# Mutating an antibody against a DsrE/DsrF family protein

An arginine sits on a strand beside a tyrosine, offering a positive charge to any binder that approaches. It belongs to our target, an intracellular sulfur oxidation DsrE/DsrF family protein from Pseudomonadota. The site also takes in helices bearing another arginine, hydrophobic side chains and glutamines.

Target sequence: MSENAVMRVVLHAPTPDALLRARNNAANLLREAPKAQIKIVVNAQAVVAALDSPHETLDAATWLCPNTLQRANRQTRDPLQVLPHGAILELAQLQQEGWLYVRA

Starting antibody Fv: VH: QITLKESGPTLVKPTQTLTLTCTFSGFSFDDPDVYLSWIRQPPGKALEWLALIDRKGNSANNPSLKSRLTVTKDTSKNQVVLTMTNMDPVDTATYYCARVTEDFLIQYWGQGTLVTVSS VL: DIQMTQSPSSLSTSVGDRVTITCRASQGIYDDLAWYQQKPGKAPKLLIYEASTLQSGVASRFSGSGSGTDFTFTISSLQPEDVATYFCQQYDTFPPTFGQGTKLEIK

Backbone model:
């Protein structure tokens, strides 16, 4: 596969309003570029917002900060994903790997 | 009392590899909210973030330097180690170890160590 | 990377004067901005985070304001022990980046 054929975008949502924008941005991007790879990375206040407000199609691409889950004393739910480490470190690593970072 | 102290060579020749050690005390590096970072300041210039490491040894490097930097930890000694390859005179700087929050806020700094890169 | 432009680069003023230092980000960073004080030969010290929140143990004469791209750091009444370099840091976007600093001196 061509090294430039697939766009990889990480949308960072630290607030409930940012989560809403990230979901809209992801939906719009996938309509226009269906082969794009999307991660919505959620930390801070947006973690509880994601838990409480399901999204039918984008929850499977939504990754919660495990540190925030622990501080909020909440468990994840399917199909939300949980990052293997803190969100900020994950965002830094994804950018090193060439993901396009968008702060929603 | 939280302390961080940088140690290592103060003079390095061009092309050599720099190894700096940060020894810390007053906190546990097994808390998921605790990260350690390396930061440098060239003389008369702005500070530059170099690298980040978590309690499990996962790390991220500043993209502009990523292939040159390695950060590792030795939990038994309360130490974090920076390795930087192919040193050049432009890398002359004061190098700091720092404790940071999960959102990159720097709460505690080491005193810094000046590393001069010269023939 | 987000550029942080800090001004002035140096400032010489009198004990008791009000000091104002500004920091401008090249793009919006919300309130994810910190201010540090660095005295010669010493480690930097965190004074303010979240643009305006005073760190515990920091004197009340220090304050910060702003959001988005434009931020201000203020010393309400300069004291002799405030001679230092002050710099801002954004922590919104990786990598974190810093202003070049303002060297504050007393006339």

Every structure here is a computational estimate, as is every gain, loss or tie, and nothing is measured. Antibody residues carry HC for heavy chain or LC for light chain, and unprefixed residues are the target's. Numbering is sequential along each chain.

## HC N58V

HC Asn58, in CDR-H2, rests against the target's Leu89. Would a hydrophobic valine make a better neighbour for that leucine?

The mutation is predicted to weaken binding. The candidate has no reliably modelled pose, so contacts cannot explain why. The loop may prefer asparagine's polarity or backbone geometry, and we keep it.

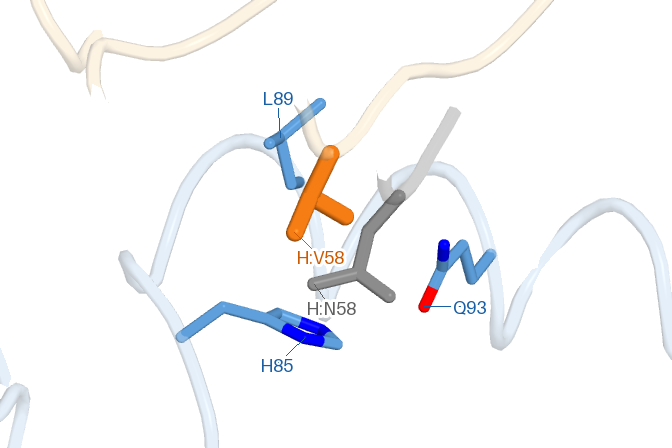
HC N58V, with the old side chain in gray, the new one in orange, and target His85, Leu89 and Gln93 in blue. Throughout, dashed lines are the polar contacts of just the one model drawn; the text goes by what most predictions agree on, which may be fewer bonds.

## HC D33A

HC Asp33, in CDR-H1, forms a salt bridge with Arg71. What happens when alanine removes the charge?

Predicted binding is about the same. Alanine only grazes Arg71, while LC Phe94 picks up contact with Gln95. Perhaps the bridge adds little because HC Glu102 also pairs with this arginine. The starting design stays.

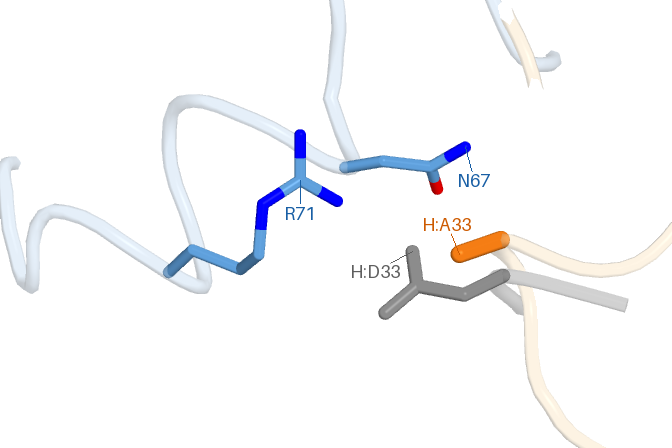
HC D33A beside target Asn67 and Arg71.

## HC P32A

Next door, HC Pro32 lies against Asn67 and makes a backbone hydrogen bond to it. How does alanine fare here?

It is inferior by the score, leaves the pose uncertain, and is dropped. Proline restricts the backbone, so it may be holding CDR-H1 in a shape that meets Asn67.

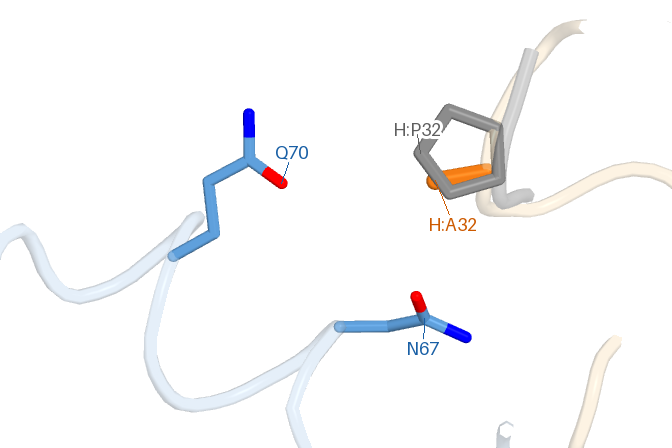
HC P32A with target Asn67 and Gln70.

## LC F94I

LC Phe94, in CDR-L3, touches Ala92. What follows from trading its flat ring for a branched isoleucine?

Predicted binding is much stronger, and this becomes the best design so far. LC Ile94 nestles among Ile88, Leu91 and Ala92 and makes a backbone hydrogen bond to Gln95. Elsewhere, HC Ala60 meets Gln93, HC Pro63 meets Gln95, and LC Tyr30 switches its hydrogen bond from the Ala104 backbone to Arg21. Phenylalanine and isoleucine are both hydrophobic, so the likely difference is shape: the smaller side chain seems to fit the helical surface more closely.

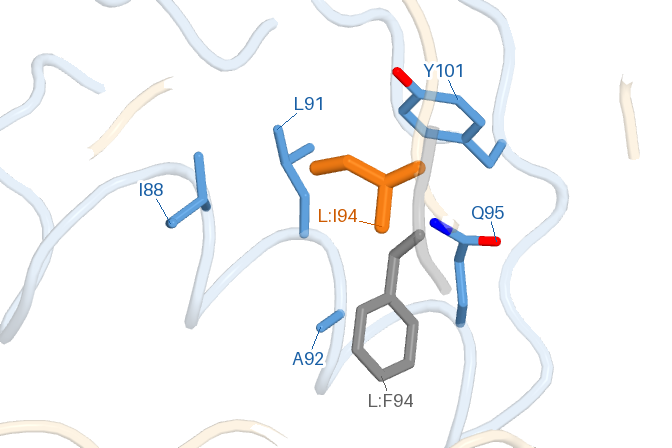
LC F94I among target Ile88, Leu91, Ala92, Gln95 and Tyr101.

## HC D103Y

HC Asp103, in CDR-H3, only brushes Asn43 and Ile88. Does a larger, aromatic tyrosine make a difference?

The candidate is about level by the score and is not kept. The tyrosine reaches Ala44, but contact with so small a side chain apparently adds little.

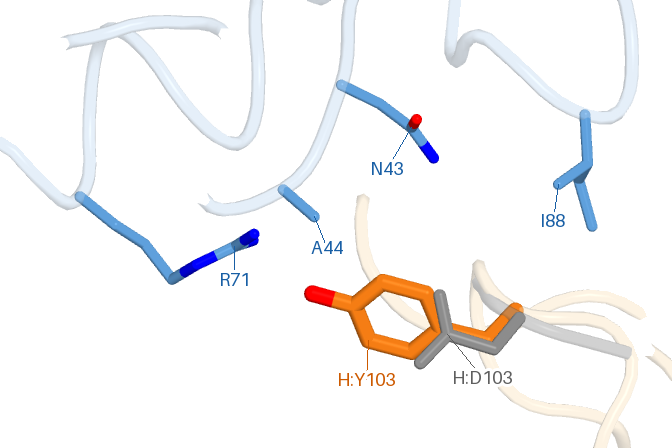
HC D103Y near target Asn43, Ala44, Arg71 and Ile88.

## HC A60Y/N61T/E102F and LC I94F

In CDR-H2, HC Ala60 touches Ala92 and Gln93, and HC Asn61 has a backbone hydrogen bond to Gln96. HC Glu102, in CDR-H3, pairs with Arg71, and LC Ile94 occupies its hydrophobic patch. What if HC Asn61 becomes threonine and the others turn aromatic?

The set is predicted to weaken binding greatly and is discarded, with no dependable pose. Crowding near Ala92, a lost salt bridge and the undoing of the isoleucine fit could each contribute.

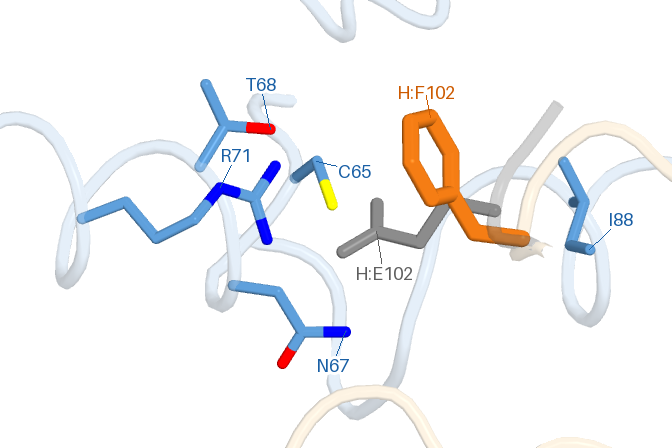
HC E102F, laid onto the earlier design's pose, with target Cys65, Asn67, Thr68, Arg71 and Ile88.

## HC D33E

HC Asp33 now both leans on Arg71 and pairs with its charge. What does glutamate, one methylene longer, do?

It is superior by the score and joins LC F94I in the best design so far. HC Glu33 retains the Arg71 contacts and also lies against Asn67, while HC Glu102 gains a hydrogen bond to Asn67. Since alanine here changes little, the benefit probably owes more to reach than to charge alone.

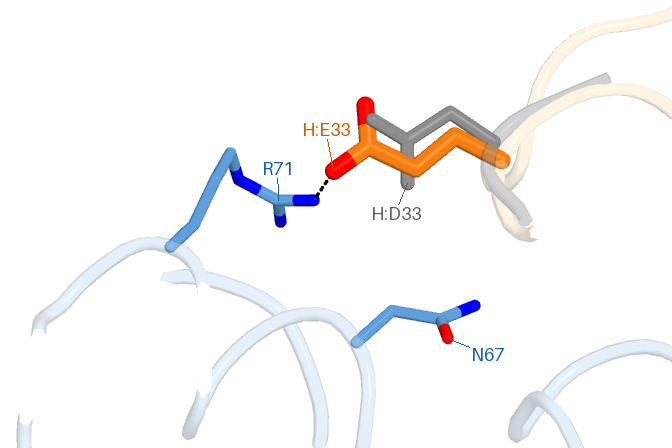
HC D33E beside target Asn67 and Arg71.

## HC L52R/S59M and LC Y30L/P95A

In CDR-H2, HC Leu52 covers Ile88 and Leu89, and HC Ser59 makes a backbone hydrogen bond to Gln93. LC Tyr30, in CDR-L1, bonds to Arg21 and lies along Arg103, while LC Pro95, in CDR-L3, hardly reaches Gln95. How does the interface respond when all four change?

Predicted binding is far weaker, and none is kept. No pose can be trusted, but an arginine facing hydrophobic residues is one suspect, and a loop loosened by losing proline is another.

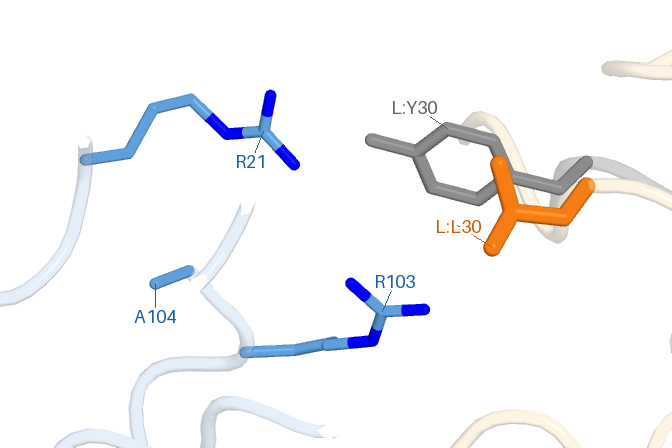
LC Y30L, laid onto the earlier design's pose, with target Arg21, Arg103 and Ala104.

## HC S59V

The hydrogen bond from HC Ser59 to Gln93 uses the backbone. Does it matter if the side chain becomes valine?

The candidate is far inferior by the score, so serine stays. The hydrogen bond survives, but HC Glu33 loses contact with Asn67 and HC Pro63 with Gln95. The branched side chain may shift how the antibody sits, though these changes hardly explain so large a drop.

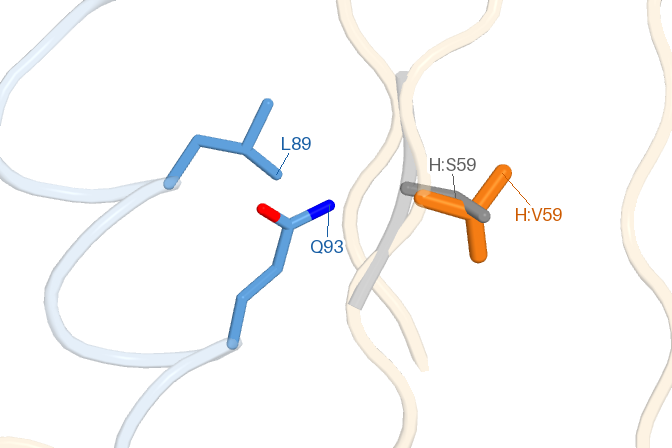
HC S59V with target Leu89 and Gln93.

## HC E102D

HC Glu102 has a salt bridge to Arg71 and a hydrogen bond to Asn67. What comes of shortening it to aspartate?

Predicted binding is essentially unchanged, and glutamate remains. Aspartate keeps the salt bridge and gives up the hydrogen bond, suggesting that this bond contributes little.

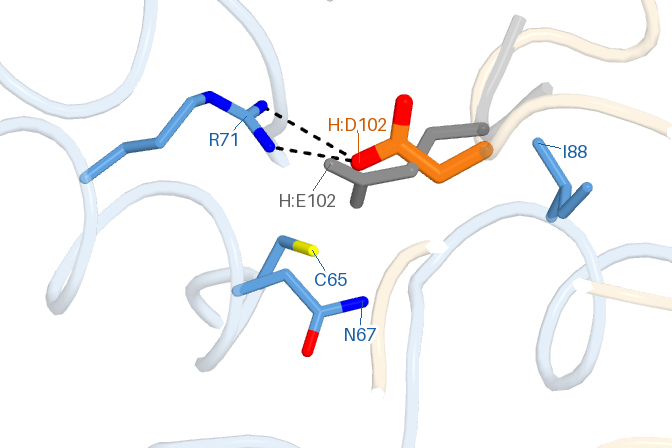
HC E102D near target Cys65, Asn67, Arg71 and Ile88.

## HC Y35P/D54K/N58Q/F104W

HC Tyr35 in CDR-H1 and HC Phe104 in CDR-H3 contact Ile88, while HC Asp54 and HC Asn58 in CDR-H2 contact Leu89. What happens when all three loops change around this pair?

The combination is predicted to weaken binding sharply and is set aside. Without a credible pose, we can only suspect that proline distorts the backbone or that the charge reversal disturbs CDR-H2.

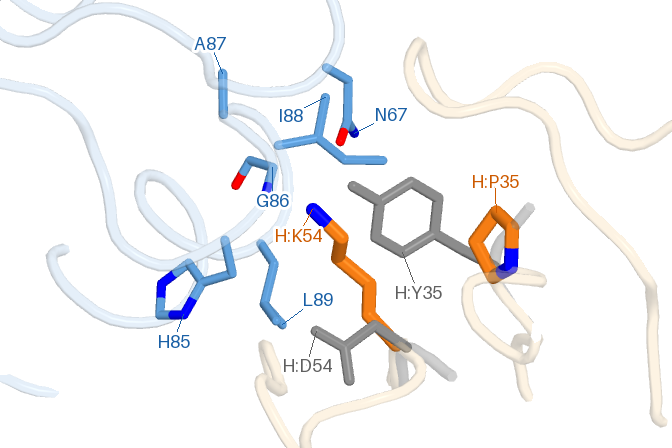
HC Y35P/D54K, laid onto the earlier design's pose, with target Asn67 and His85 through Leu89.

## HC D103Y/F104W and LC Y30R/T93S

HC Asp103 skims Asn43 and Ile88, and HC Phe104 rests on Ile88. LC Tyr30 engages Arg21 and Arg103, and LC Thr93, in CDR-L3, touches Tyr101 and Arg103. Where do two larger residues, a positive charge and a smaller serine leave us?

Predicted binding is stronger, and all four mutations enter the best design so far. HC Tyr103 hydrogen bonds to Arg71, HC Trp104 spans Ile88 and Ala92, and LC Ile94 adds contact with Tyr101. Meanwhile, LC Arg30 lies near the like-charged Arg103, LC Ser93 makes only faint contact, and HC Asn58 leaves Leu89.

Broader hydrophobic coverage plausibly outweighs those apparent costs. No single mutation can take the credit, and HC D103Y alone is neutral in an earlier background.

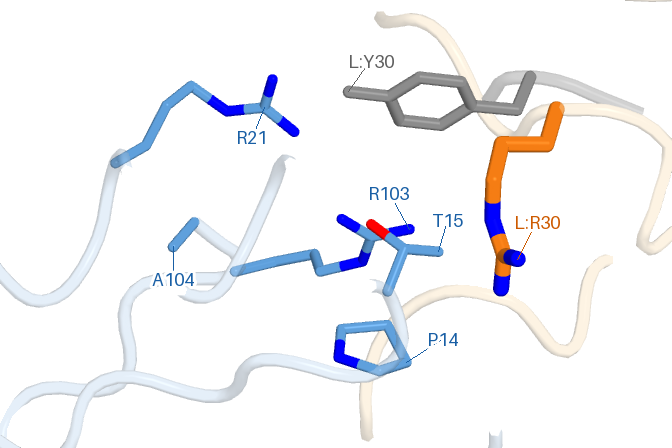
LC Y30R with target Pro14, Thr15, Arg21, Arg103 and Ala104.

## HC T101S/Y103D and LC R30Y/I94K

HC Thr101, in CDR-H3, grazes Ile88, HC Tyr103 bonds to Arg71, and LC Arg30 neighbours Arg103. LC Ile94 sits among Ile88, Leu91, Ala92 and Tyr101. What if we trim the threonine, revert the next two, and replace isoleucine with lysine?

This candidate is far inferior by the score and goes no further. LC Tyr30 recovers its contacts, but HC Asp103 finds no lasting partner and HC Glu33 leaves Asn67. LC Lys94 touches only Tyr101, losing the helical contacts and backbone hydrogen bonds. A charge at this hydrophobic patch is a likely cause, though it is not tested alone.

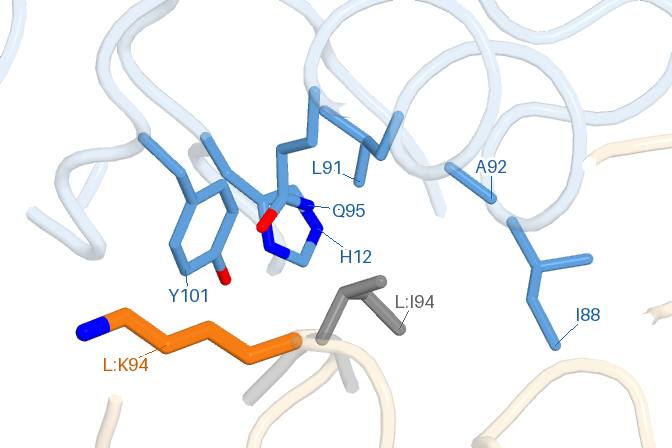
LC I94K among target His12, Ile88, Leu91, Ala92, Gln95 and Tyr101.

## HC P32Q/L52Y and LC D92T/S93Y

HC Pro32 has its backbone bond to Asn67, and HC Leu52 covers Ile88 and Leu89. In CDR-L3, LC Asp92 forms a salt bridge with Arg103, while LC Ser93 scarcely meets Tyr101 and Arg103. How do three bulkier residues and a neutral threonine fare?

Predicted binding is much weaker, the pose is unresolved, and the set is rejected. Losing the proline or the salt bridge could be responsible, as could crowding by the tyrosines.

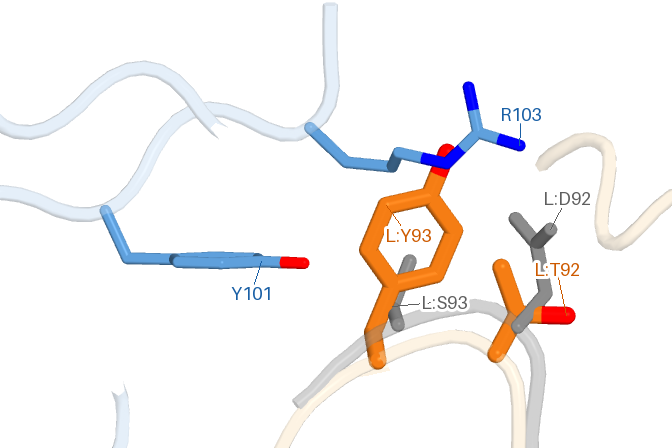
LC D92T/S93Y, laid onto the earlier design's pose, with target Tyr101 and Arg103.

## LC D92A

What if only LC Asp92 changes, giving up its salt bridge with Arg103 to become alanine?

This alone is predicted to weaken binding greatly, so aspartate stays. No convincing pose emerges. The acid probably secures Arg103 and may also offset the nearby LC Arg30. Compare the neutral HC D33A: salt bridges that look alike can differ widely in predicted value.

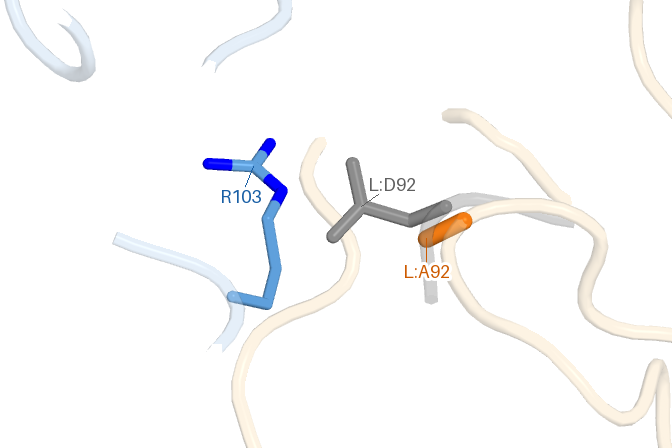
LC D92A, laid onto the earlier design's pose, with target Arg103.

## HC D54I/N61T/Y103M and LC S93D

HC Asp54 touches Leu89, HC Asn61 has its backbone bond to Gln96, HC Tyr103 bonds to Arg71, and LC Ser93 brushes Tyr101 and Arg103. What comes of a more hydrophobic heavy chain and another light-chain acid?

The candidate is far inferior by the score and is not adopted. Its placement is too uncertain to supply an explanation, although methionine lacks tyrosine's hydroxyl and branched side chains may again suit CDR-H2 poorly.

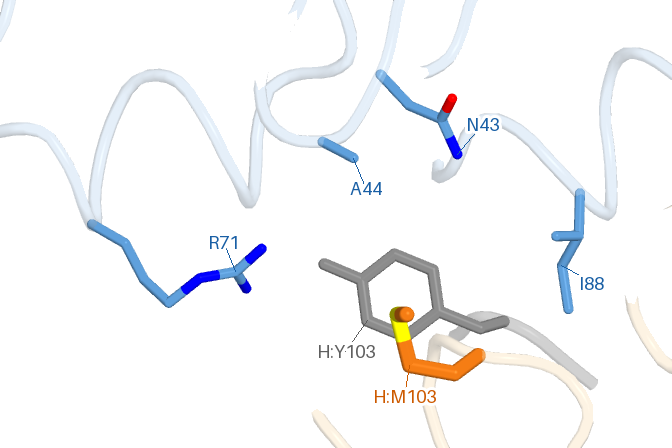
HC Y103M, laid onto the earlier design's pose, with target Asn43, Ala44, Arg71 and Ile88.

## HC D33E/D103Y/F104W and LC Y30R/T93S/F94I

These mutations make up the best design overall. Its predicted binding is much stronger than that of the start, and its interface is modelled with confidence.

Final sequences: VH: QITLKESGPTLVKPTQTLTLTCTFSGFSFDDPEVYLSWIRQPPGKALEWLALIDRKGNSANNPSLKSRLTVTKDTSKNQVVLTMTNMDPVDTATYYCARVTEYWLIQYWGQGTLVTVSS VL: DIQMTQSPSSLSTSVGDRVTITCRASQGIRDDLAWYQQKPGKAPKLLIYEASTLQSGVASRFSGSGSGTDFTFTISSLQPEDVATYFCQQYDSIPPTFGQGTKLEIK

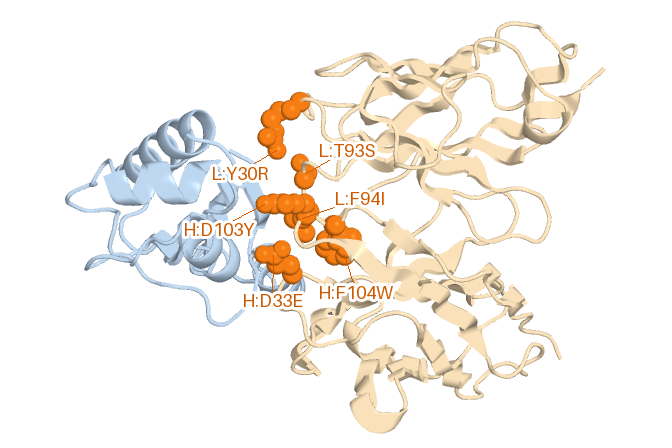
The whole final complex, with the target in pale blue, the binder in pale orange, and side chains that differ from the start as orange spheres.

So what does this target want? The predictions favor well-fitted hydrophobic side chains over Ile88, Leu89, Leu91 and Ala92. Isoleucine at LC 94 is the clearest case, with HC Tyr35, HC Leu52 and HC Trp104 covering the same patch, although their individual value is untested.

They also favor acids facing the arginines: aspartate at LC 92 for Arg103 and, for Arg71, the longer glutamate at HC 33 with either acid at HC 102. Backbone hydrogen bonds from HC Pro32, HC Ser59 and HC Asn61 engage the surrounding amides.

The predictions argue against removing the LC 92 acid or the HC 32 proline, against valine at HC 58 or HC 59, and against phenylalanine or, less certainly, lysine at LC 94.